Designing a Minibinder Against a Dodecin Domain-Containing Protein

The edge of a β-strand poses a double chemical problem. A partner must align its backbone with the exposed amides and carbonyls, and it must also accommodate the mixture of nonpolar and charged side chains around them. The site studied here, on a dodecin domain-containing protein from Actinomycetota, combined such an edge with a neighboring helix.

Target sequence: MHPTRLGHVEERRPSRVLRPGTMPGEEVVMSDYIERGAIKVIEVIGVSTESFEDAVHQAVAKAAESVRGITGIEVTNLSGQVRDGRISQYRAAVKLAFTVR

Starting minibinder: EEFEITLRMPRFDEAVLRALDRAARELQRRPRPLTREEWLEALLAAAARAMARSGEGRPKSGDVEVKIEDGKPTVEVSQ

Predicted complex (target, then binder):
């Protein structure tokens, strides 16, 4: 049994029901509050042939493979190459924040 | 025939992303290719509408910015 000490974690309001693409999860970001230390921000470009939402997901998923404790994300821009009336590639520039140890 | 579009916004939430994806799909179903300006205007309009419903924010396309004042989106051209 995993000790998810968070016991009655009910606490947090639903984080705005928004997920990727919205501001870094509001309440979720607050769960990693620090009073001293450092927060590192990196920018990752996610790419997809399907959608802007998927491009954001790819950026977050790939970043999560190498960093832990991502506490917030911010999509800074969306772009895409349009060719003959179709988007051949969706791109999302995403800033990810996490605590440095 | 080939160009890049870029949308820059102070904030993107899920509703804005979904609105952009829906609009992009509809534009891709048009029988004729749209110009870069037509793409940007349609996507920005969709984003502005979604932002007005979900909260505050001012989306930007490279040369175009949408602001929300008094609950109404407006479009301004910037460089």
């Amino acid at each position: 049994m995993h000790p998810t000490r968070l016991g009655h974690v009910e606490e947090r309001r639903p984080s705005r029901v928004l997920r990727p693409g919205t501001m870094p999860g509001e309440e979720v970001v607050m769960s990693d509050y620090i009073e001293r230390g450092a927060i590192k921000v990196i920018e990752v470009i996610g790419v997809s042939t399907e959608s802007f939402e998927d491009a954001v997901h790819q950026a977050v998923a790939k970043a999560a493979e190498s960093v832990r404790g991502i506490t917030g994300i911010e999509v800074t821009n969306l772009s895409g190459q349009v060719r003959d009336g179709r988007i051949s590639q969706y791109r999302a520039a995403v800033k990810l924040a996490f605590t440095v140890r | 025939e080939e160009f890049e579009i870029t949308l820059r916004m102070p904030r993107f939430d899920e509703a804005v992303l979904r609105a952009l994806d829906r609009a992009a799909r509809e534009l891709q179903r048009r029988p004729r290719p749209l110009t870069r300006e037509e793409w940007l205007e349609a996507l920005l309009a969709a984003a502005a509408r979604a932002m007005a419903r979900s909260g505050e924010g001012r989306p930007k396309s490279g040369d175009v910015e949408v602001k929300i004042e008094d609950g109404k989106p407006t479009v301004e051209v910037s460089q």

Every structure and binding outcome below was computed, and nothing was measured. In the starting model, the binder's first strand paired with the target strand running from L78 to V82, while its first helix lay against the target's F52, E53 and V56. Each variant carried one mutation on the running best. The pose shifted in every variant that was modeled with confidence, so contacts sometimes changed far from the mutation.

Variant 1. When M9Q was applied to the binder, predicted binding went down. The loop methionine had only grazed the target's T76, whereas the glutamine formed a main-chain hydrogen bond with it, and the binder's F12 gained another with target V75. These additions did not explain the decline, and the starting design remained the running best.

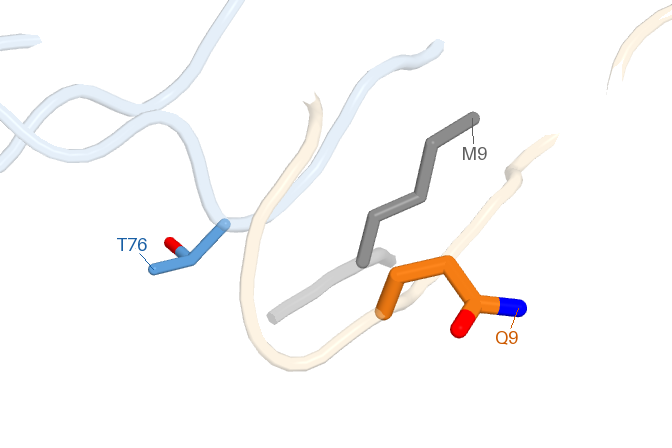
M9Q beside target T76, with the old side chain in gray, the new one in orange and target residues in blue. The close-ups each come from a single predicted structure, whose polar contacts are dashed; the discussion ignores those that don't recur across predictions.

Variant 2. Put simply, I5V was predicted to make the binder stick less tightly. I5, in the first strand, had packed against the target's G80 and V82. Valine kept the packing and backbone hydrogen bond with G80 but no longer reached V82. The missing methylene probably left nonpolar surface uncovered, so isoleucine was retained.

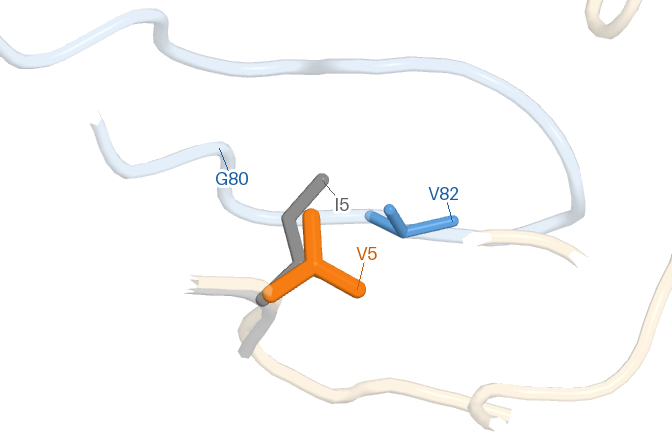
I5V with target G80 and V82, the old binder overlaid on the new pose.

Variant 3. The modeled complex suggested that F12I tightened binding. In the loop before the first helix, phenylalanine had spread across target residues V75 to L78. Isoleucine touched only the nonpolar V75 and L78, and the binder's L17 gained contact with target F52. The smaller side chain may have let the helix settle more closely. F12I became the running best.

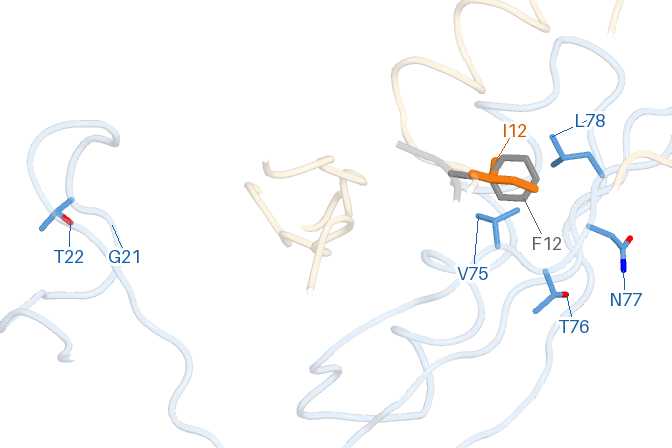
F12I near target V75, T76, N77 and L78.

Variant 4. For the binder carrying I12W, predicted association was disfavored relative to the running best. Tryptophan still packed on the target's V75 and L78 and added a hydrogen bond to the V75 backbone. However, the binder's L17 lost target F52 and touched E53. As with phenylalanine, a large ring seemed to interfere with the seating of the helix, and I12 stayed.

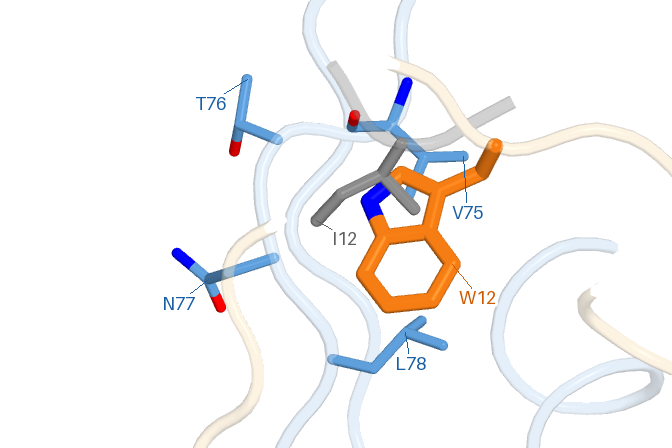
I12W alongside target residues V75 to L78.

Variant 5. With E14L applied, predicted binding went up. E14, in the first helix, had placed its negative charge near the target's E53. Leucine removed that pairing and packed against E53, as did the binder's L17 and R18 in the adjusted pose. Relief of electrostatic repulsion was the likely cause. E14L joined F12I in the running best.

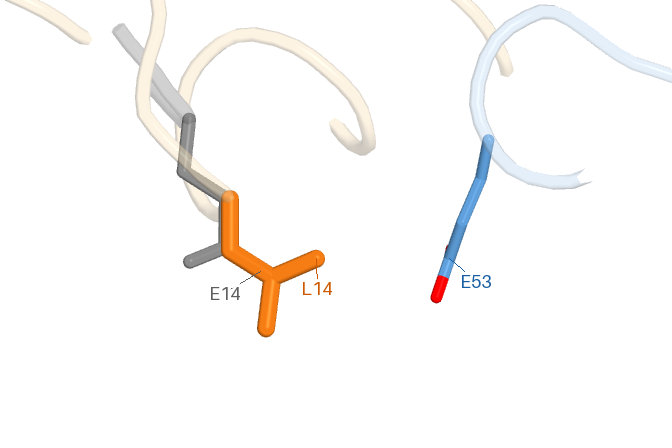
E14L next to target E53.

Variant 6. L7I was expected to leave the binder sticking about as tightly as before. Both leucine and isoleucine made the strand's backbone hydrogen bond with target L78, an interaction that needs no particular side chain. The binder's F3 gained a hydrogen bond to target Q81 while its L14 left E53, with no clear net effect. L7 was kept.

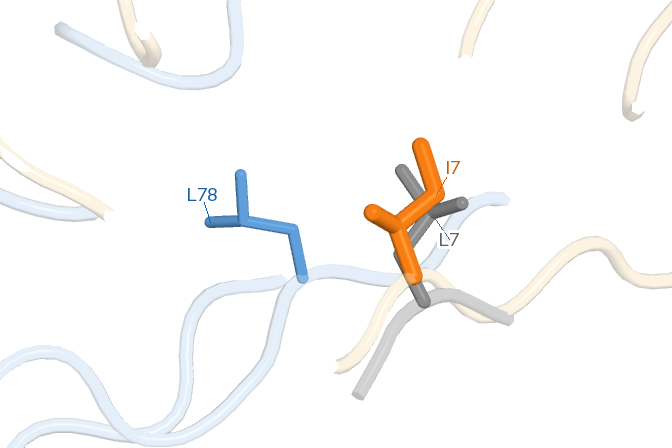
L7I opposite target L78.

Variant 7. The model suggested that D21R greatly loosened binding. D21, in the first helix, had packed on the target's S51 and F52 and hydrogen-bonded to the backbone of F52 and E53, despite lying near the E53 carboxylate. Arginine replaced that like-charge pairing with a salt bridge but lost the backbone bonds and the F52 contact. Aspartate probably capped the free amide groups at the start of the target helix, a role that arginine could not fill. It was retained.

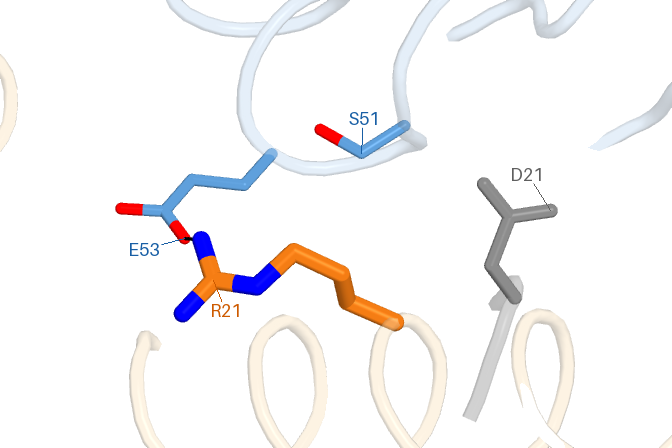
D21R with target S51 and E53, the old binder superimposed on the new pose.

Variant 8. With E2Y, predicted association was on par with the running best. By this stage E2, near the start of the binder's strand, packed on target R83 and formed a salt bridge with it. Tyrosine gave up the bridge, kept the packing, and both touched and hydrogen-bonded to target Q81. The exchange appeared roughly even, and the mutation was not adopted.

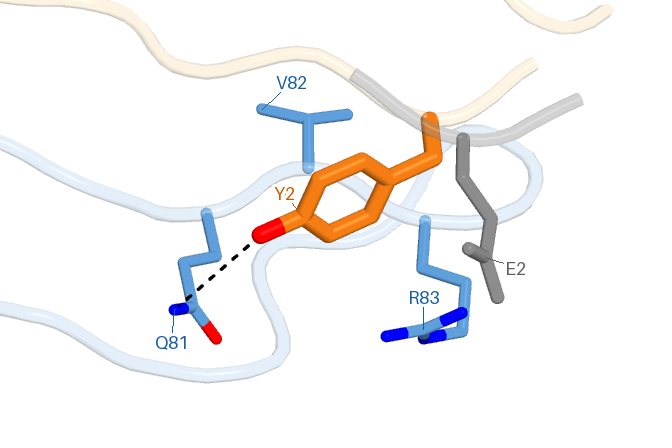
E2Y beside target Q81, V82 and R83.

Variant 9. When Q28I was introduced, predicted binding fell. Farther along the first helix, Q28 had packed on the target's R86 and I87 and hydrogen-bonded to Y90 and the I87 backbone. Isoleucine, which has no polar side-chain atoms, retained only the R86 contact. The amide thus seemed to anchor this end of the helix, and it stayed.

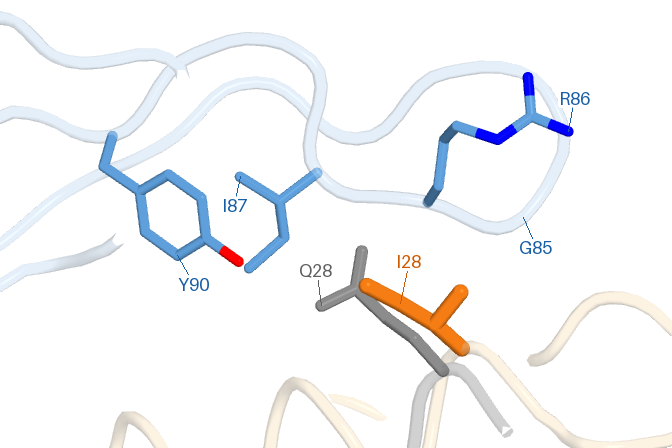
Q28I among target G85, R86, I87 and Y90.

Variant 10. E4N was predicted to make the binder hold less tightly. From the paired strand, E4 had formed a salt bridge with the target's R91. The shorter, neutral asparagine merely brushed target G80, Q81 and R91. Loss of the charge pair was the simplest explanation, and E4 was kept.

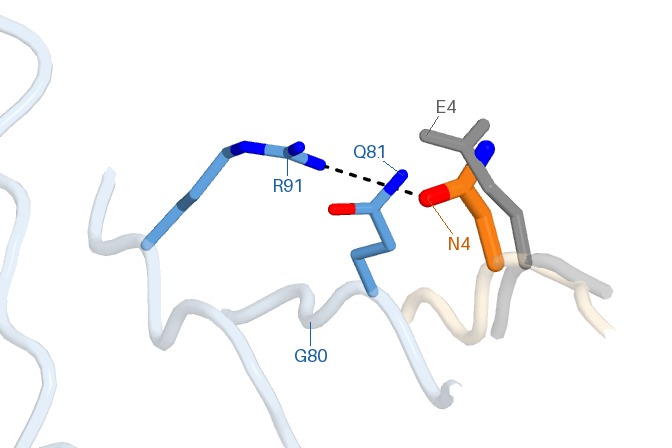
E4N near target G80, Q81 and R91.

Variant 11. The modeling suggested that I5R severely weakened binding. Isoleucine had rested on the target's G80 and V82, but the arginine variant could not be placed with confidence, so its contacts were unknown. A long, charged side chain was plausibly too costly to bury in this nonpolar space. The mutation was discarded.

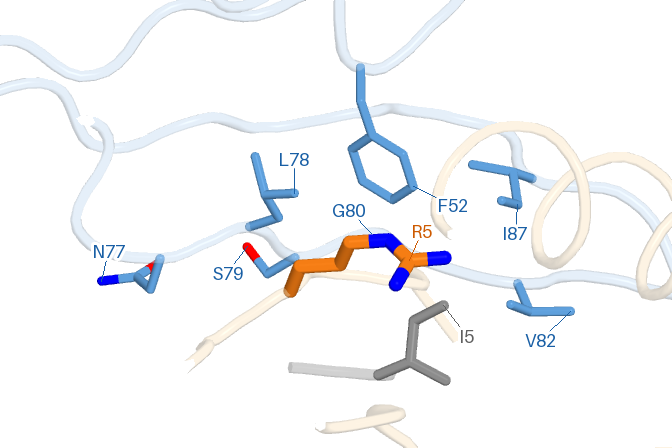
I5R near target F52, G80, V82 and I87, the variant laid onto the earlier design's pose.

Variant 12. For the binder carrying L7M, computed association roughly matched the running best. Methionine preserved the backbone hydrogen bond with target L78 and also reached target F52, without evident benefit. Together with L7I, this suggested that the position tolerated several nonpolar side chains of similar size. Leucine remained.

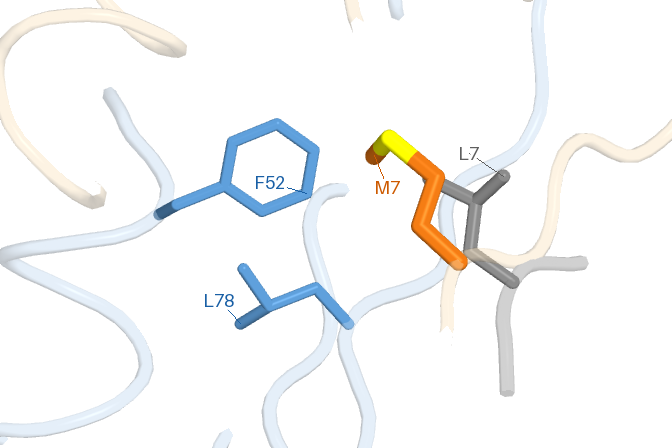
L7M with target F52 and L78.

Variant 13. With L17F applied, predicted binding dropped sharply. L17, in the first helix, had nestled among the target's F52, E53, V56 and L78. Phenylalanine touched all of these and V75 as well, but the binder's L14 and R18 lost their packing on E53, and the R18–E53 salt bridge broke. The ring probably displaced the helix by overfilling the space, so L17 was retained.

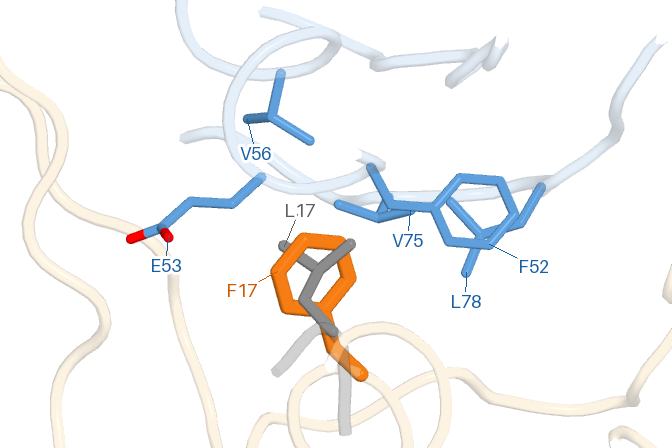
L17F surrounded by target F52, E53, V56, V75 and L78.

Variant 14. I12D was predicted to make the binder stick far less tightly. Aspartate hydrogen-bonded to the target's V75 backbone and lay against E74, but it gave up isoleucine's packing on V75 and L78. The binder's L20 also lost target F52. New backbone bonds elsewhere apparently could not offset a carboxylate placed beside a nonpolar patch and an acidic residue. I12 was kept.

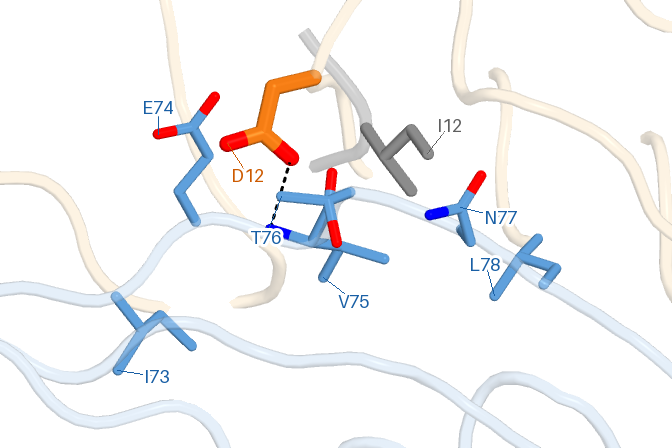
I12D along target residues I73 to L78.

Variant 15. The modeled complex suggested that I12A loosened binding. Alanine touched target V75 but fell short of L78. Although the binder's M9 picked up contact with L78, its L17 lost target F52 and E53. With aromatic rings seemingly too large and alanine too small, position 12 appeared to suit a medium aliphatic side chain, and isoleucine stayed.

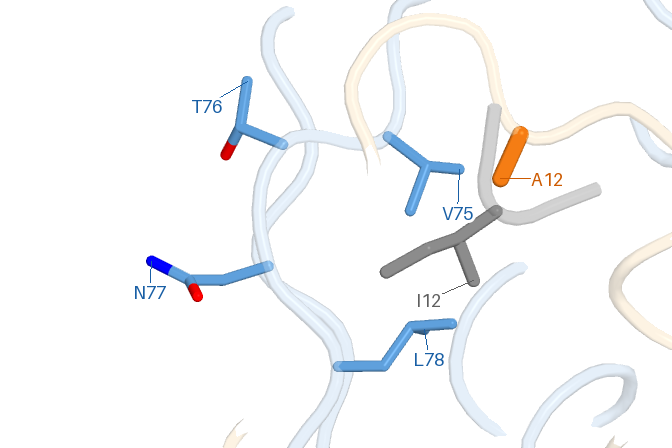
I12A facing target residues V75 to L78.

Variant 16. With T6Y, predicted association was comparable to that of the running best. Threonine, in the paired strand, had packed on target S79, whereas tyrosine packed on and hydrogen-bonded to target N77. This position seemed able to trade one polar neighbor for another at little cost. The running best was unchanged.

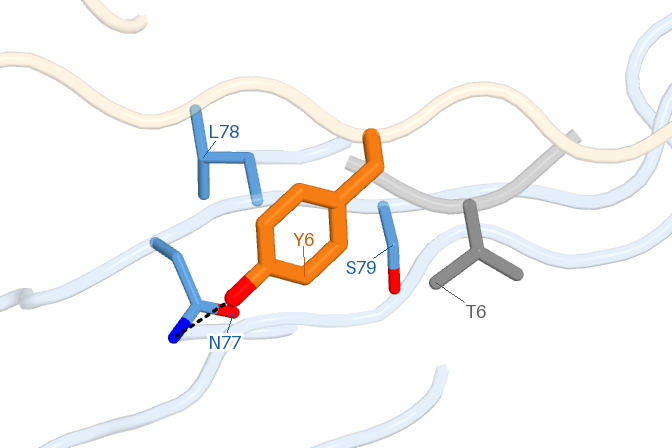
T6Y with target N77, L78 and S79, the old binder overlaid on the new pose.

Variant 17. When L17A was applied, predicted binding fell steeply. Alanine kept contact with target F52 but lost E53, V56 and L78. Along the same binder helix, L14 moved from target E53 to V56, and Q28 lost its hydrogen bond to target Y90. Underfilling this space, like overfilling it, appeared to unseat the helix. Leucine was retained.

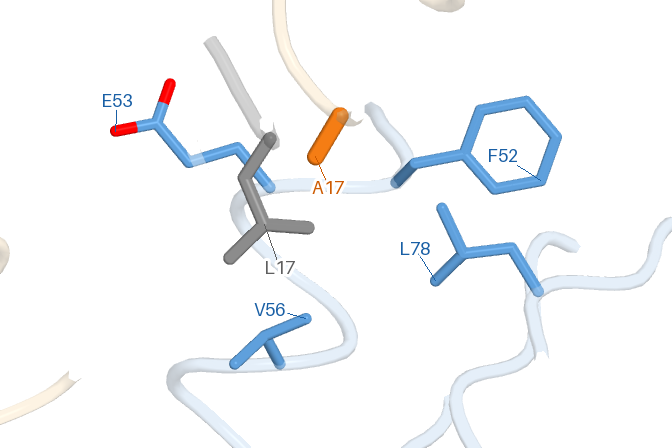
L17A amid target F52, E53, V56 and L78.

Variant 18. R8L was expected to make the binder stick less tightly. In the loop just after the strand, both arginine and leucine packed on target N77, so the contacts did not account for the difference. R8 stayed.

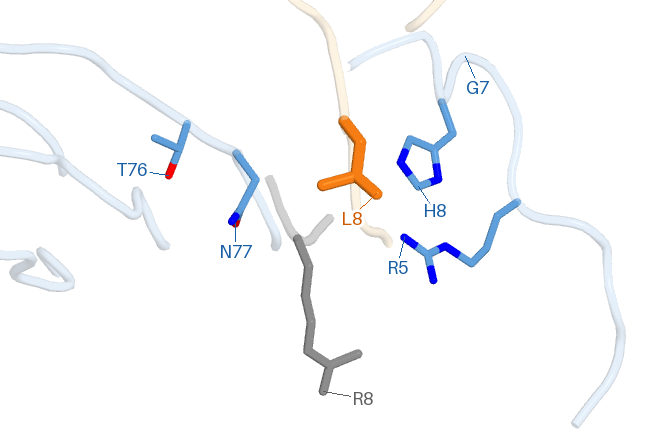
R8L near target T76 and N77, the old binder superimposed on the new pose.

Variant 19. The model suggested that I5Y loosened binding considerably. Tyrosine kept isoleucine's interactions with target G80 and V82 and added contacts with F52 and S79. The extra contacts may have reflected crowding, or the burial of a hydroxyl group without a partner. Like the other replacements at this position, it was not carried forward.

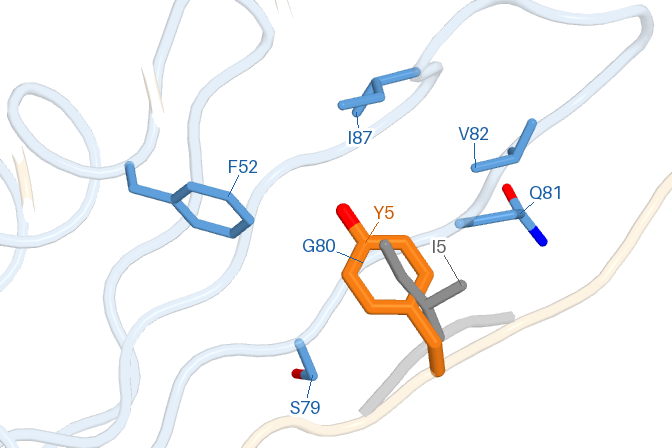
I5Y among target F52, S79, G80, Q81, V82 and I87.

The best design overall was variant 5, which carried F12I and E14L. It had a confidently modeled interface and was predicted to bind far better than the starting design.

Final minibinder: EEFEITLRMPRIDLAVLRALDRAARELQRRPRPLTREEWLEALLAAAARAMARSGEGRPKSGDVEVKIEDGKPTVEVSQ

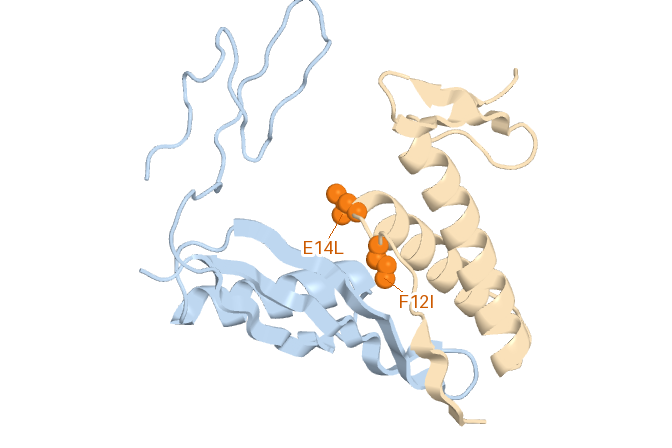
The final complex, with the target in pale blue, the binder in pale orange and the side chains at positions 12 and 14 as orange spheres.

For this target, the predictions favored a binder strand paired with the target's L78, G80 and V82, backed by nonpolar side chains of closely matched size. These were isoleucine at binder positions 5 and 12 and leucine at 17. Smaller or aromatic replacements fared worse at each, as did the charged residues tried at 5 and 12. Near target E53, leucine was preferred to glutamate at binder position 14, yet aspartate was preferred to arginine at 21, where it bonded to the target backbone.

The predictions also favored glutamate at binder position 4 for target R91 and glutamine at 28 for target I87 and Y90. The binder's R8 and M9 were better left alone, for unclear reasons, while positions 2, 6 and 7 tolerated the changes tried. The main things to avoid were bulk or charge in the snug nonpolar sites, gaps left by shortened side chains, and the sacrifice of well-placed polar bonds.